The target is a plastocyanin/azurin family copper-binding protein from Halobacteria.

Target sequence: MTGDLRFDPGEVAIDPGQQVTWVNESGVPHTASAYEEGIPDEASYFASGGYESEQAVRLSTSARGFLERGETYSYTFDVTGTYQYFCLPHEESGMVRRVIVE

Starting binder sequence: SIEEDKRKWVRWAEDTIELMEEAMRRLKKGDKSAEQEIRELTFYMRFYLRAFLLLGMFKDYRYYRRELKKVLAQ

The two are predicted to dock like this:
Amino acid sequence: MTGDLRFDPGEVAIDPGQQVTWVNESGVPHTASAYEEGIPDEASYFASGGYESEQAVRLSTSARGFLERGETYSYTFDVTGTYQYFCLPHEESGMVRRVIVE
Amino acid sequence: SIEEDKRKWVRWAEDTIELMEEAMRRLKKGDKSAEQEIRELTFYMRFYLRAFLLLGMFKDYRYYRRELKKVLAQ
């Protein structure tokens, strides 16, 4: 089962094993990156661009993780729990997004 | 490649300045939603400026820092 998630609204609830797809429909590039401390202990890190840690996301100068208009990123959530994630350029605006896997 | 990434950073900065100019025009016409948009786009511009510095793109840094200042002074 898959769901399309725009970068607004800020929260989606899914079943374990479902895929979320982020679609950028705006005129600015976006990322979707997990807060490493904001995901279940047993869950793998996820981020657009395939980074393996929050530090890798924050230290990179690559364009790899940025979704341009019309681009997508997908991730399948197998571990139950709450996953907090952010858009790196937007983080200071206070936008925290969540995926709830239950 | 690094060169393709640099071109993207510059393109994104230019596009974002244009969006800010349009948002400023809407703000002057009384569209209050443009104020928040300008704040969010300013965060993007600061993010691009940081990337320019880290990538050694000093001419682009100076140019877009000036463009950001100009658009915000309207």
């Amino acid at each position: 089962m898959t769901g399309d998630l725009r970068f607004d609204p800020g929260e989606v609830a899914i079943d374990p094993g479902q895929q979320v797809t982020w679609v950028n429909e705006s005129g600015v590039p976006h990322t979707a990156s997990a807060y490493e401390e904001g995901i279940p202990d047993e869950a793998s890190y996820f981020a657009s661009g395939g980074y393996e840690s929050e530090q890798a996301v924050r230290l990179s100068t690559s364009a790899r993780g940025f979704l341009e208009r019309g681009e997508t990123y997908s991730y399948t959530f197998d571990v139950t729990g709450t996953y907090q994630y952010f858009c790196l350029p937007h983080e200071e605006s206070g936008m925290v997004r969540r995926v709830i896997v239950e | 490649s690094i060169e393709e990434d640099k071109r993207k950073w510059v393109r994104w900065a230019e596009d974002t300045i244009e969006l800010m100019e349009e948002a400023m025009r809407r703000l002057k016409k009384g569209d209050k939603s443009a104020e928040q948009e300008i704040r969010e786009l300013t965060f993007y511009m600061r993010f691009y400026l940081r990337a320019f510095l880290l990538l050694g793109m000093f001419k682009d840094y100076r140019y877009y820092r000036r463009e950001l200042k100009k658009v915000l002074a309207q």

Every structure and binding change described here is a computer prediction, not an experimental observation.

## Arg7 and Phe43

What happens when the binder's Arg7, which has no steady target contact, goes to Lys, and Phe43, which rests on the target's Glu92 and Ser93, goes to Asn? The pair is predicted to be tolerated, and the starting design remains the baseline. Lys7 stays clear and Asn43 only grazes Glu92, so the ring seems dispensable at this polar patch.

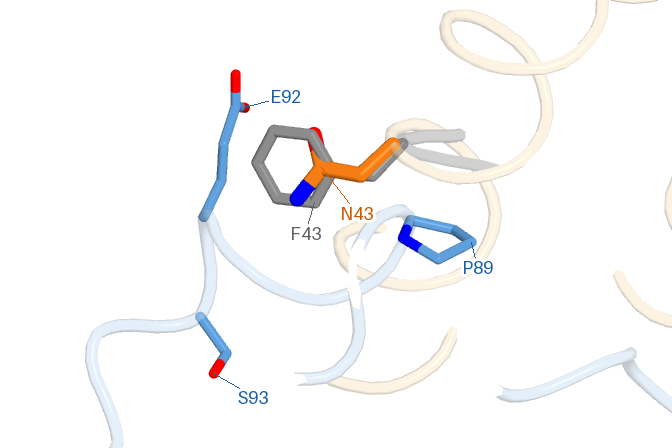
Phe43 to Asn near Pro89, Glu92 and Ser93, with the old side chain gray, the new one orange and target residues blue. Each close-up shows one of several predicted models, with close polar atoms joined by dashes; a bond that most other predictions lack is treated as absent in the text.

## Lys8 and Leu54

The binder's Lys8 forms a salt bridge with the target's Glu68, and Leu54 lies against the target's Thr61. How do Lys8 to Arg and Leu54 to Tyr fare? This candidate is predicted to be damaging. Tyr54 still meets Thr61, but Arg8, despite its charge, only brushes Ala63 and Glu68. The lost bridge may explain the cost.

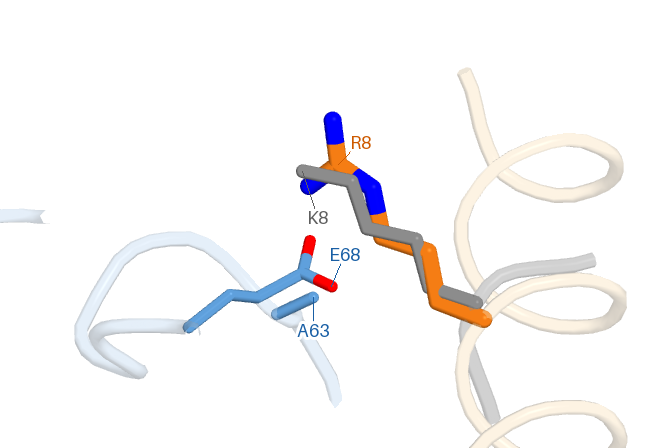
Lys8 to Arg beside the target's Ala63 and Glu68.

## Phe47

What does Phe47 to Tyr do where the binder meets the target's Phe66, Leu88 and Pro89? The added hydroxyl is predicted to be tolerated, though the baseline keeps Phe. Tyr47 touches the same residues, suggesting that either ring can cover this hydrophobic patch.

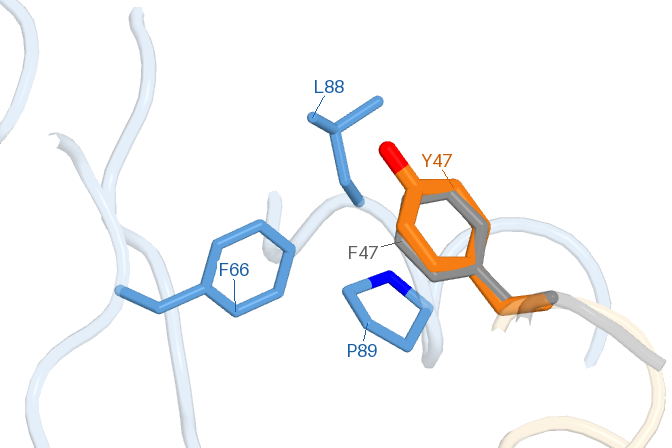
Phe47 to Tyr among the target's Phe66, Leu88 and Pro89.

## Leu41 and Leu54

The binder's Leu41 skims the target's Val28, while Leu54 touches Thr61. What follows from Leu41 to Trp with Leu54 to Thr? Together they are predicted to be damaging. Both contacts persist, and the binder's Glu40 gains a hydrogen bond to the target's His90, so the contacts do not explain the result.

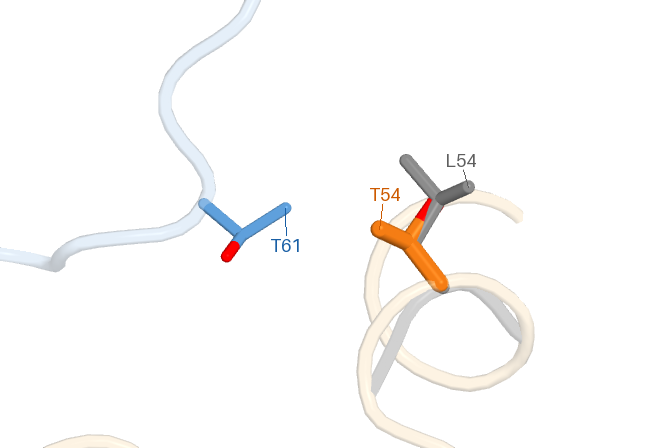
Leu54 to Thr beside the target's Thr61.

## Trp9 and Leu55

The binder's Trp9 hydrogen-bonds to the backbone of the target's Thr61 and leans on Phe66, while Leu55 also touches Thr61. What about Trp9 to Ser with Leu55 to Phe? The combination is predicted to be severely damaging, and the binder cannot be reliably placed. Ser lacks Trp's reach and broad surface, a plausible cause, though Phe55 may contribute.

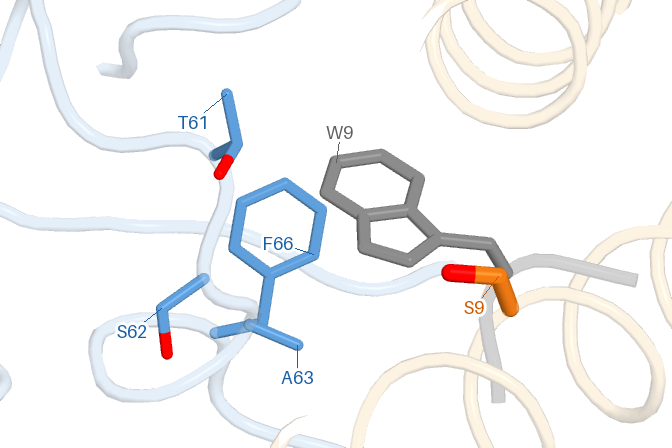
Trp9 to Ser near the target's Thr61, Ser62, Ala63 and Phe66.

## Lys8

How does the binder respond to Lys8 to Asn, at its salt bridge with the target's Glu68? On its own, this mutation is predicted to be damaging. Asn8 makes only faint contact with Ala63, and is probably too short to engage Glu68.

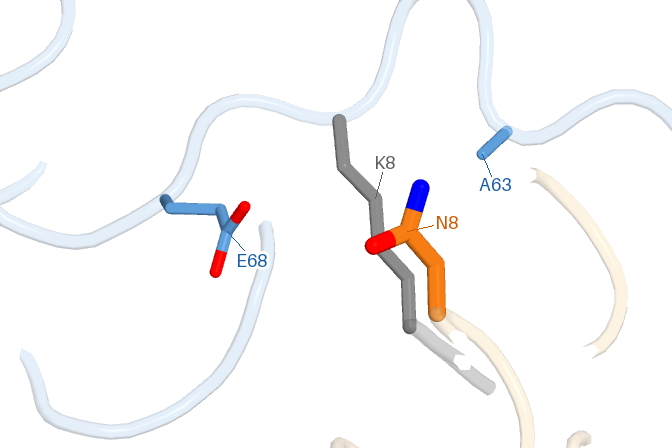
Lys8 to Asn beside the target's Ala63 and Glu68.

## Tyr44

The binder's Tyr44 nestles among the target's Val28, Pro29, Pro89 and His90, hydrogen-bonding to His30, His90 and the Pro29 backbone. Where does Tyr44 to Lys lead? It is predicted to be highly damaging, leaving no dependable bound arrangement. A positive charge is likely costly to bury in this largely nonpolar site.

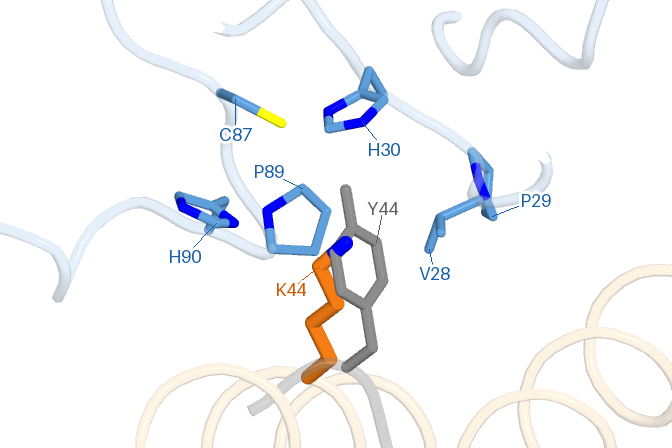
Tyr44 to Lys among the target's Val28, Pro29, His30, Cys87, Pro89 and His90.

## Trp9 and Leu19

The binder's Trp9 engages the target's Thr61 and Phe66, and Leu19 covers Gly27. What comes of Trp9 to Leu with Leu19 to His? This pairing is predicted to be very damaging, and the binder's placement becomes uncertain. Leu cannot supply Trp's side-chain hydrogen bond, but the more polar His19 could also be responsible.

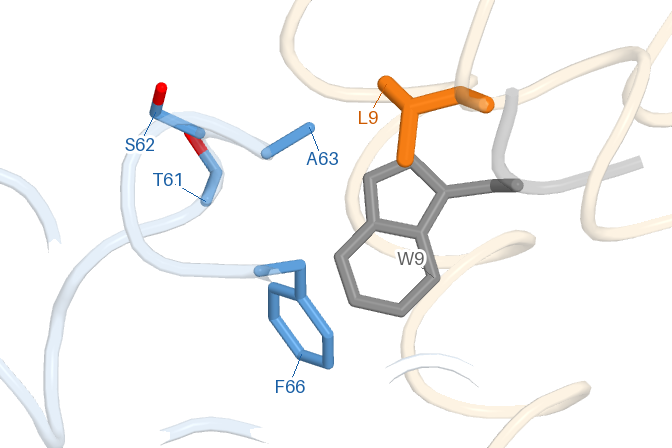
Trp9 to Leu near the target's Thr61, Ser62, Ala63 and Phe66.

## Leu55

Does Leu55 to Ile matter where the binder rests on the target's Thr61? The swap is predicted to be tolerated, and the baseline retains Leu. Ile55 keeps the contact, presumably because it is just as hydrophobic and similar in size.

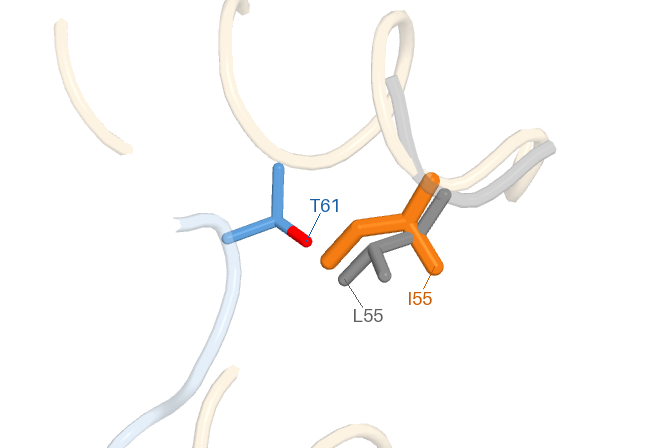
Leu55 to Ile beside the target's Thr61.

## Phe43 and Leu54

What if the binder's Phe43, against the target's Glu92 and Ser93, goes to Asn while Leu54, against Thr61, goes to Lys? The pair is predicted to be advantageous and becomes the baseline. Asn43 touches its neighbors only lightly, and Lys54 still lies along Thr61. Asn43 brought no gain alongside Lys7, which hints at Lys54, whose long chain can keep contact while its charge stays in water. Neither is tested alone, however.

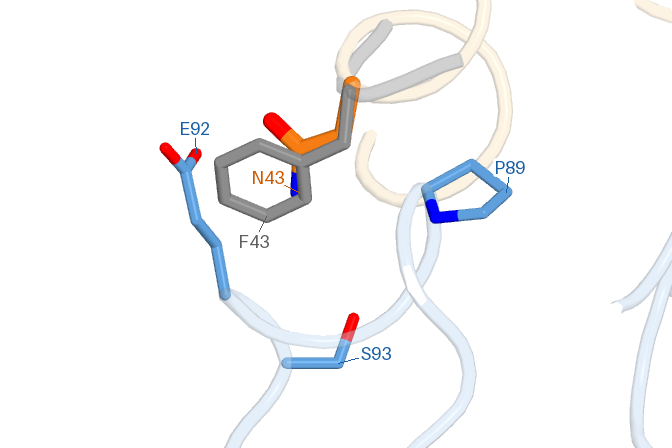
Phe43 to Asn near the target's Pro89, Glu92 and Ser93.

## Lys8 and Gln36

In this baseline, the binder's Lys8 only grazes the target's Ala63 and Glu68, and Gln36 has no steady contact. How do Lys8 to Tyr and Gln36 to Arg compare? They are predicted to be advantageous, and both carry forward. Tyr8 settles against Ala63 and Glu68, while Arg36 stays clear. Elsewhere, the binder's Glu40 gains a salt bridge to the target's Arg6, and the binder's Asp5 loses contacts with Ser62 and Ala63. The ring's broader surface may help, though its share is unknown.

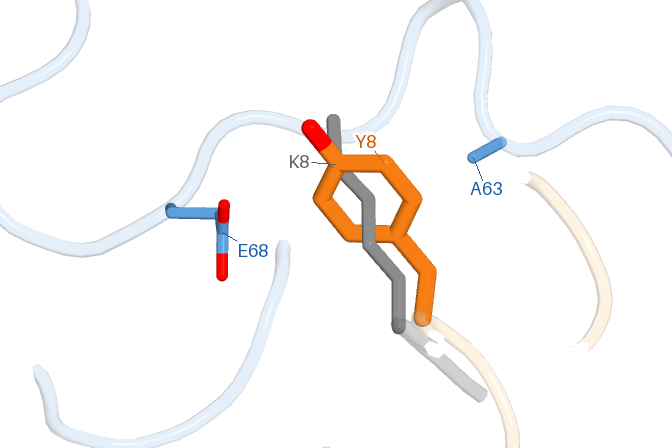
Lys8 to Tyr beside the target's Ala63 and Glu68.

## Tyr44 again

The binder's Tyr44 still contacts the target's Val28, Pro29, Pro89 and His90, with hydrogen bonds to His90 and the Pro29 backbone. What is the effect of Tyr44 to Leu? This mutation is predicted to be advantageous and joins the baseline.

Leu44 touches Val28, Pro89 and His90 without those bonds. The binder's Leu19 leaves Gly27, but its Glu40 meets Ser93, and its Asn43 presses against Glu92 and hydrogen-bonds to Ser93. A smaller hydrophobic side chain may let the second helix sit closer.

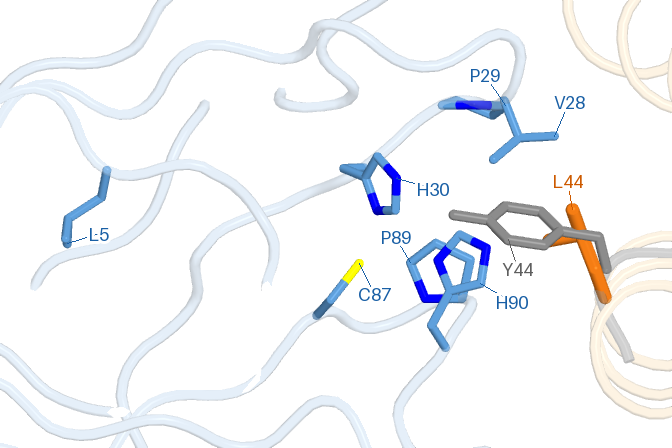
Tyr44 to Leu among the target's Leu5, Val28, Pro29, His30, Cys87, Pro89 and His90.

## Thr16 and Phe47

The binder's Thr16 brushes the target's Val28, and Phe47 covers Phe66, Leu88 and Pro89. What results from Thr16 to Ala with Phe47 to Gly? The candidate is predicted to be severely damaging, with no trustworthy model of the complex. Gly47 is the likelier cause, since it would uncover the hydrophobic patch and loosen the helix, but Ala16 cannot be excluded.

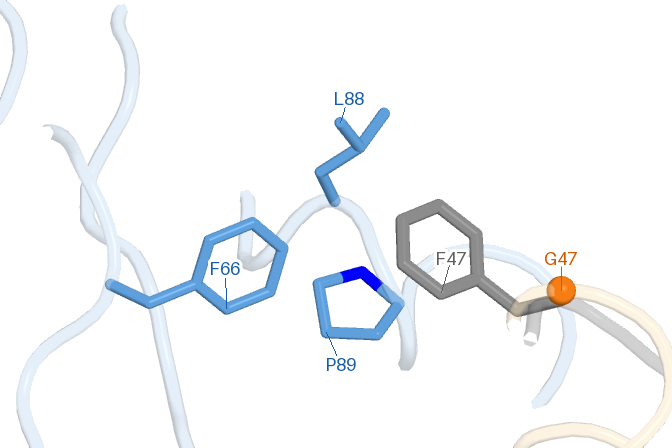
Phe47 to Gly among the target's Phe66, Leu88 and Pro89.

## Arg11 and Leu55

The binder's Arg11 forms a salt bridge with the target's Glu68, and Leu55 touches Thr61. How does Arg11 to Met with Leu55 to Gln turn out? The predicted effect is strongly damaging. Met11 hardly reaches Glu68, while Gln55 stays against Thr61. Losing the charge pair is a likely reason, perhaps compounded by Gln's polarity.

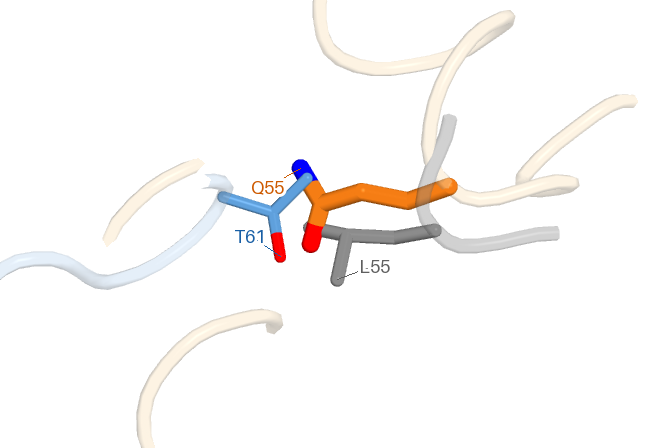
Leu55 to Gln beside the target's Thr61.

## Leu44

What does Leu44 to Phe do where the binder meets the target's Val28, Pro89 and His90? It is predicted to be damaging. Phe44 keeps those neighbors and the binder's Leu19 regains Gly27. However, the binder's Glu40 parts from Ser93, its Asn43 from Glu92, and its Lys54 loses a hydrogen bond that the baseline makes to the target's Arg58 backbone. The larger ring probably props the helix away.

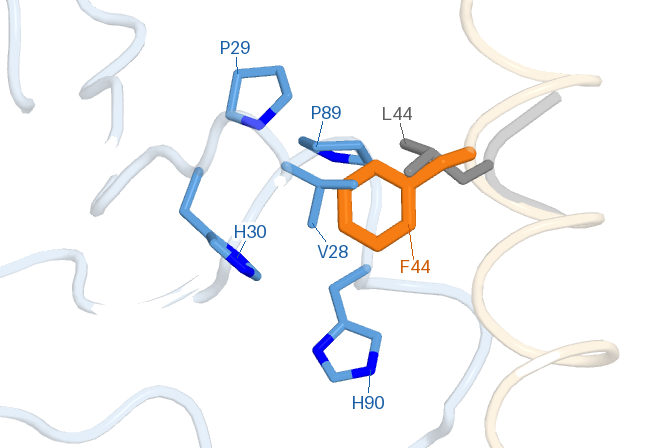
Leu44 to Phe among the target's Val28, Pro29, His30, Pro89 and His90.

## Asp5 and Trp12

The binder's Asp5 touches the target's Ser62 and hydrogen-bonds to the Ala63 backbone. Its Trp12 spans Pro29, Ala63, Phe66 and Glu68, hydrogen-bonding to Glu68. What if both go to Tyr? The mutations are predicted to be highly damaging, and no reliable binding mode emerges. Tyr12 may cover too little surface, or Tyr5 may crowd the target's loop.

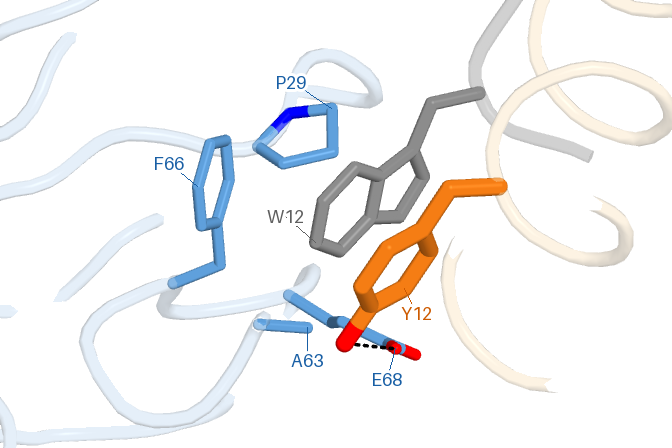
Trp12 to Tyr among the target's Pro29, Ala63, Phe66 and Glu68.

## What this target wants

The best design carries Lys8 to Tyr, Gln36 to Arg, Phe43 to Asn, Tyr44 to Leu and Leu54 to Lys. It is predicted to bind far better than the start, with a confidently modelled interface.

Final binder sequence: SIEEDKRYWVRWAEDTIELMEEAMRRLKKGDKSAEREIRELTNLMRFYLRAFLKLGMFKDYRYYRRELKKVLAQ

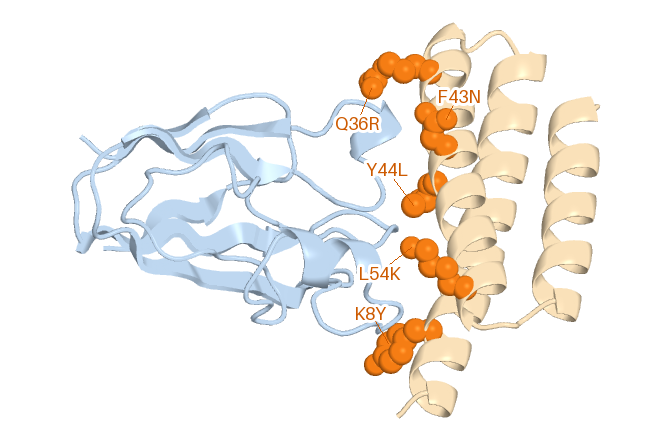
The final complex, with the target pale blue, the binder pale orange and side chains that differ from the start as orange spheres.

On the binder's first helix, the predictions favor keeping Trp9 against the target's Thr61 and Phe66, Trp12 across Pro29, Ala63, Phe66 and Glu68, and positively charged Arg11 beside Glu68. Tyr8 also suits the surface at Ala63 and Glu68. All of this rests on paired mutations.

On the second helix, they favor a compact hydrophobic residue at 44, where Leu outdoes Tyr and Phe against the target's Val28, Pro89 and His90. Position 47 suits Phe or Tyr over Phe66, Leu88 and Pro89, and position 55 suits Leu or Ile beside Thr61. Polar Asn43 and Lys54 fit the edges.

The predictions argue most directly against Lys at binder position 44 and against shortening position 8 to Asn. More tentatively, they warn against replacing Trp9 or Trp12, removing Arg11's charge, or stripping the ring from position 47.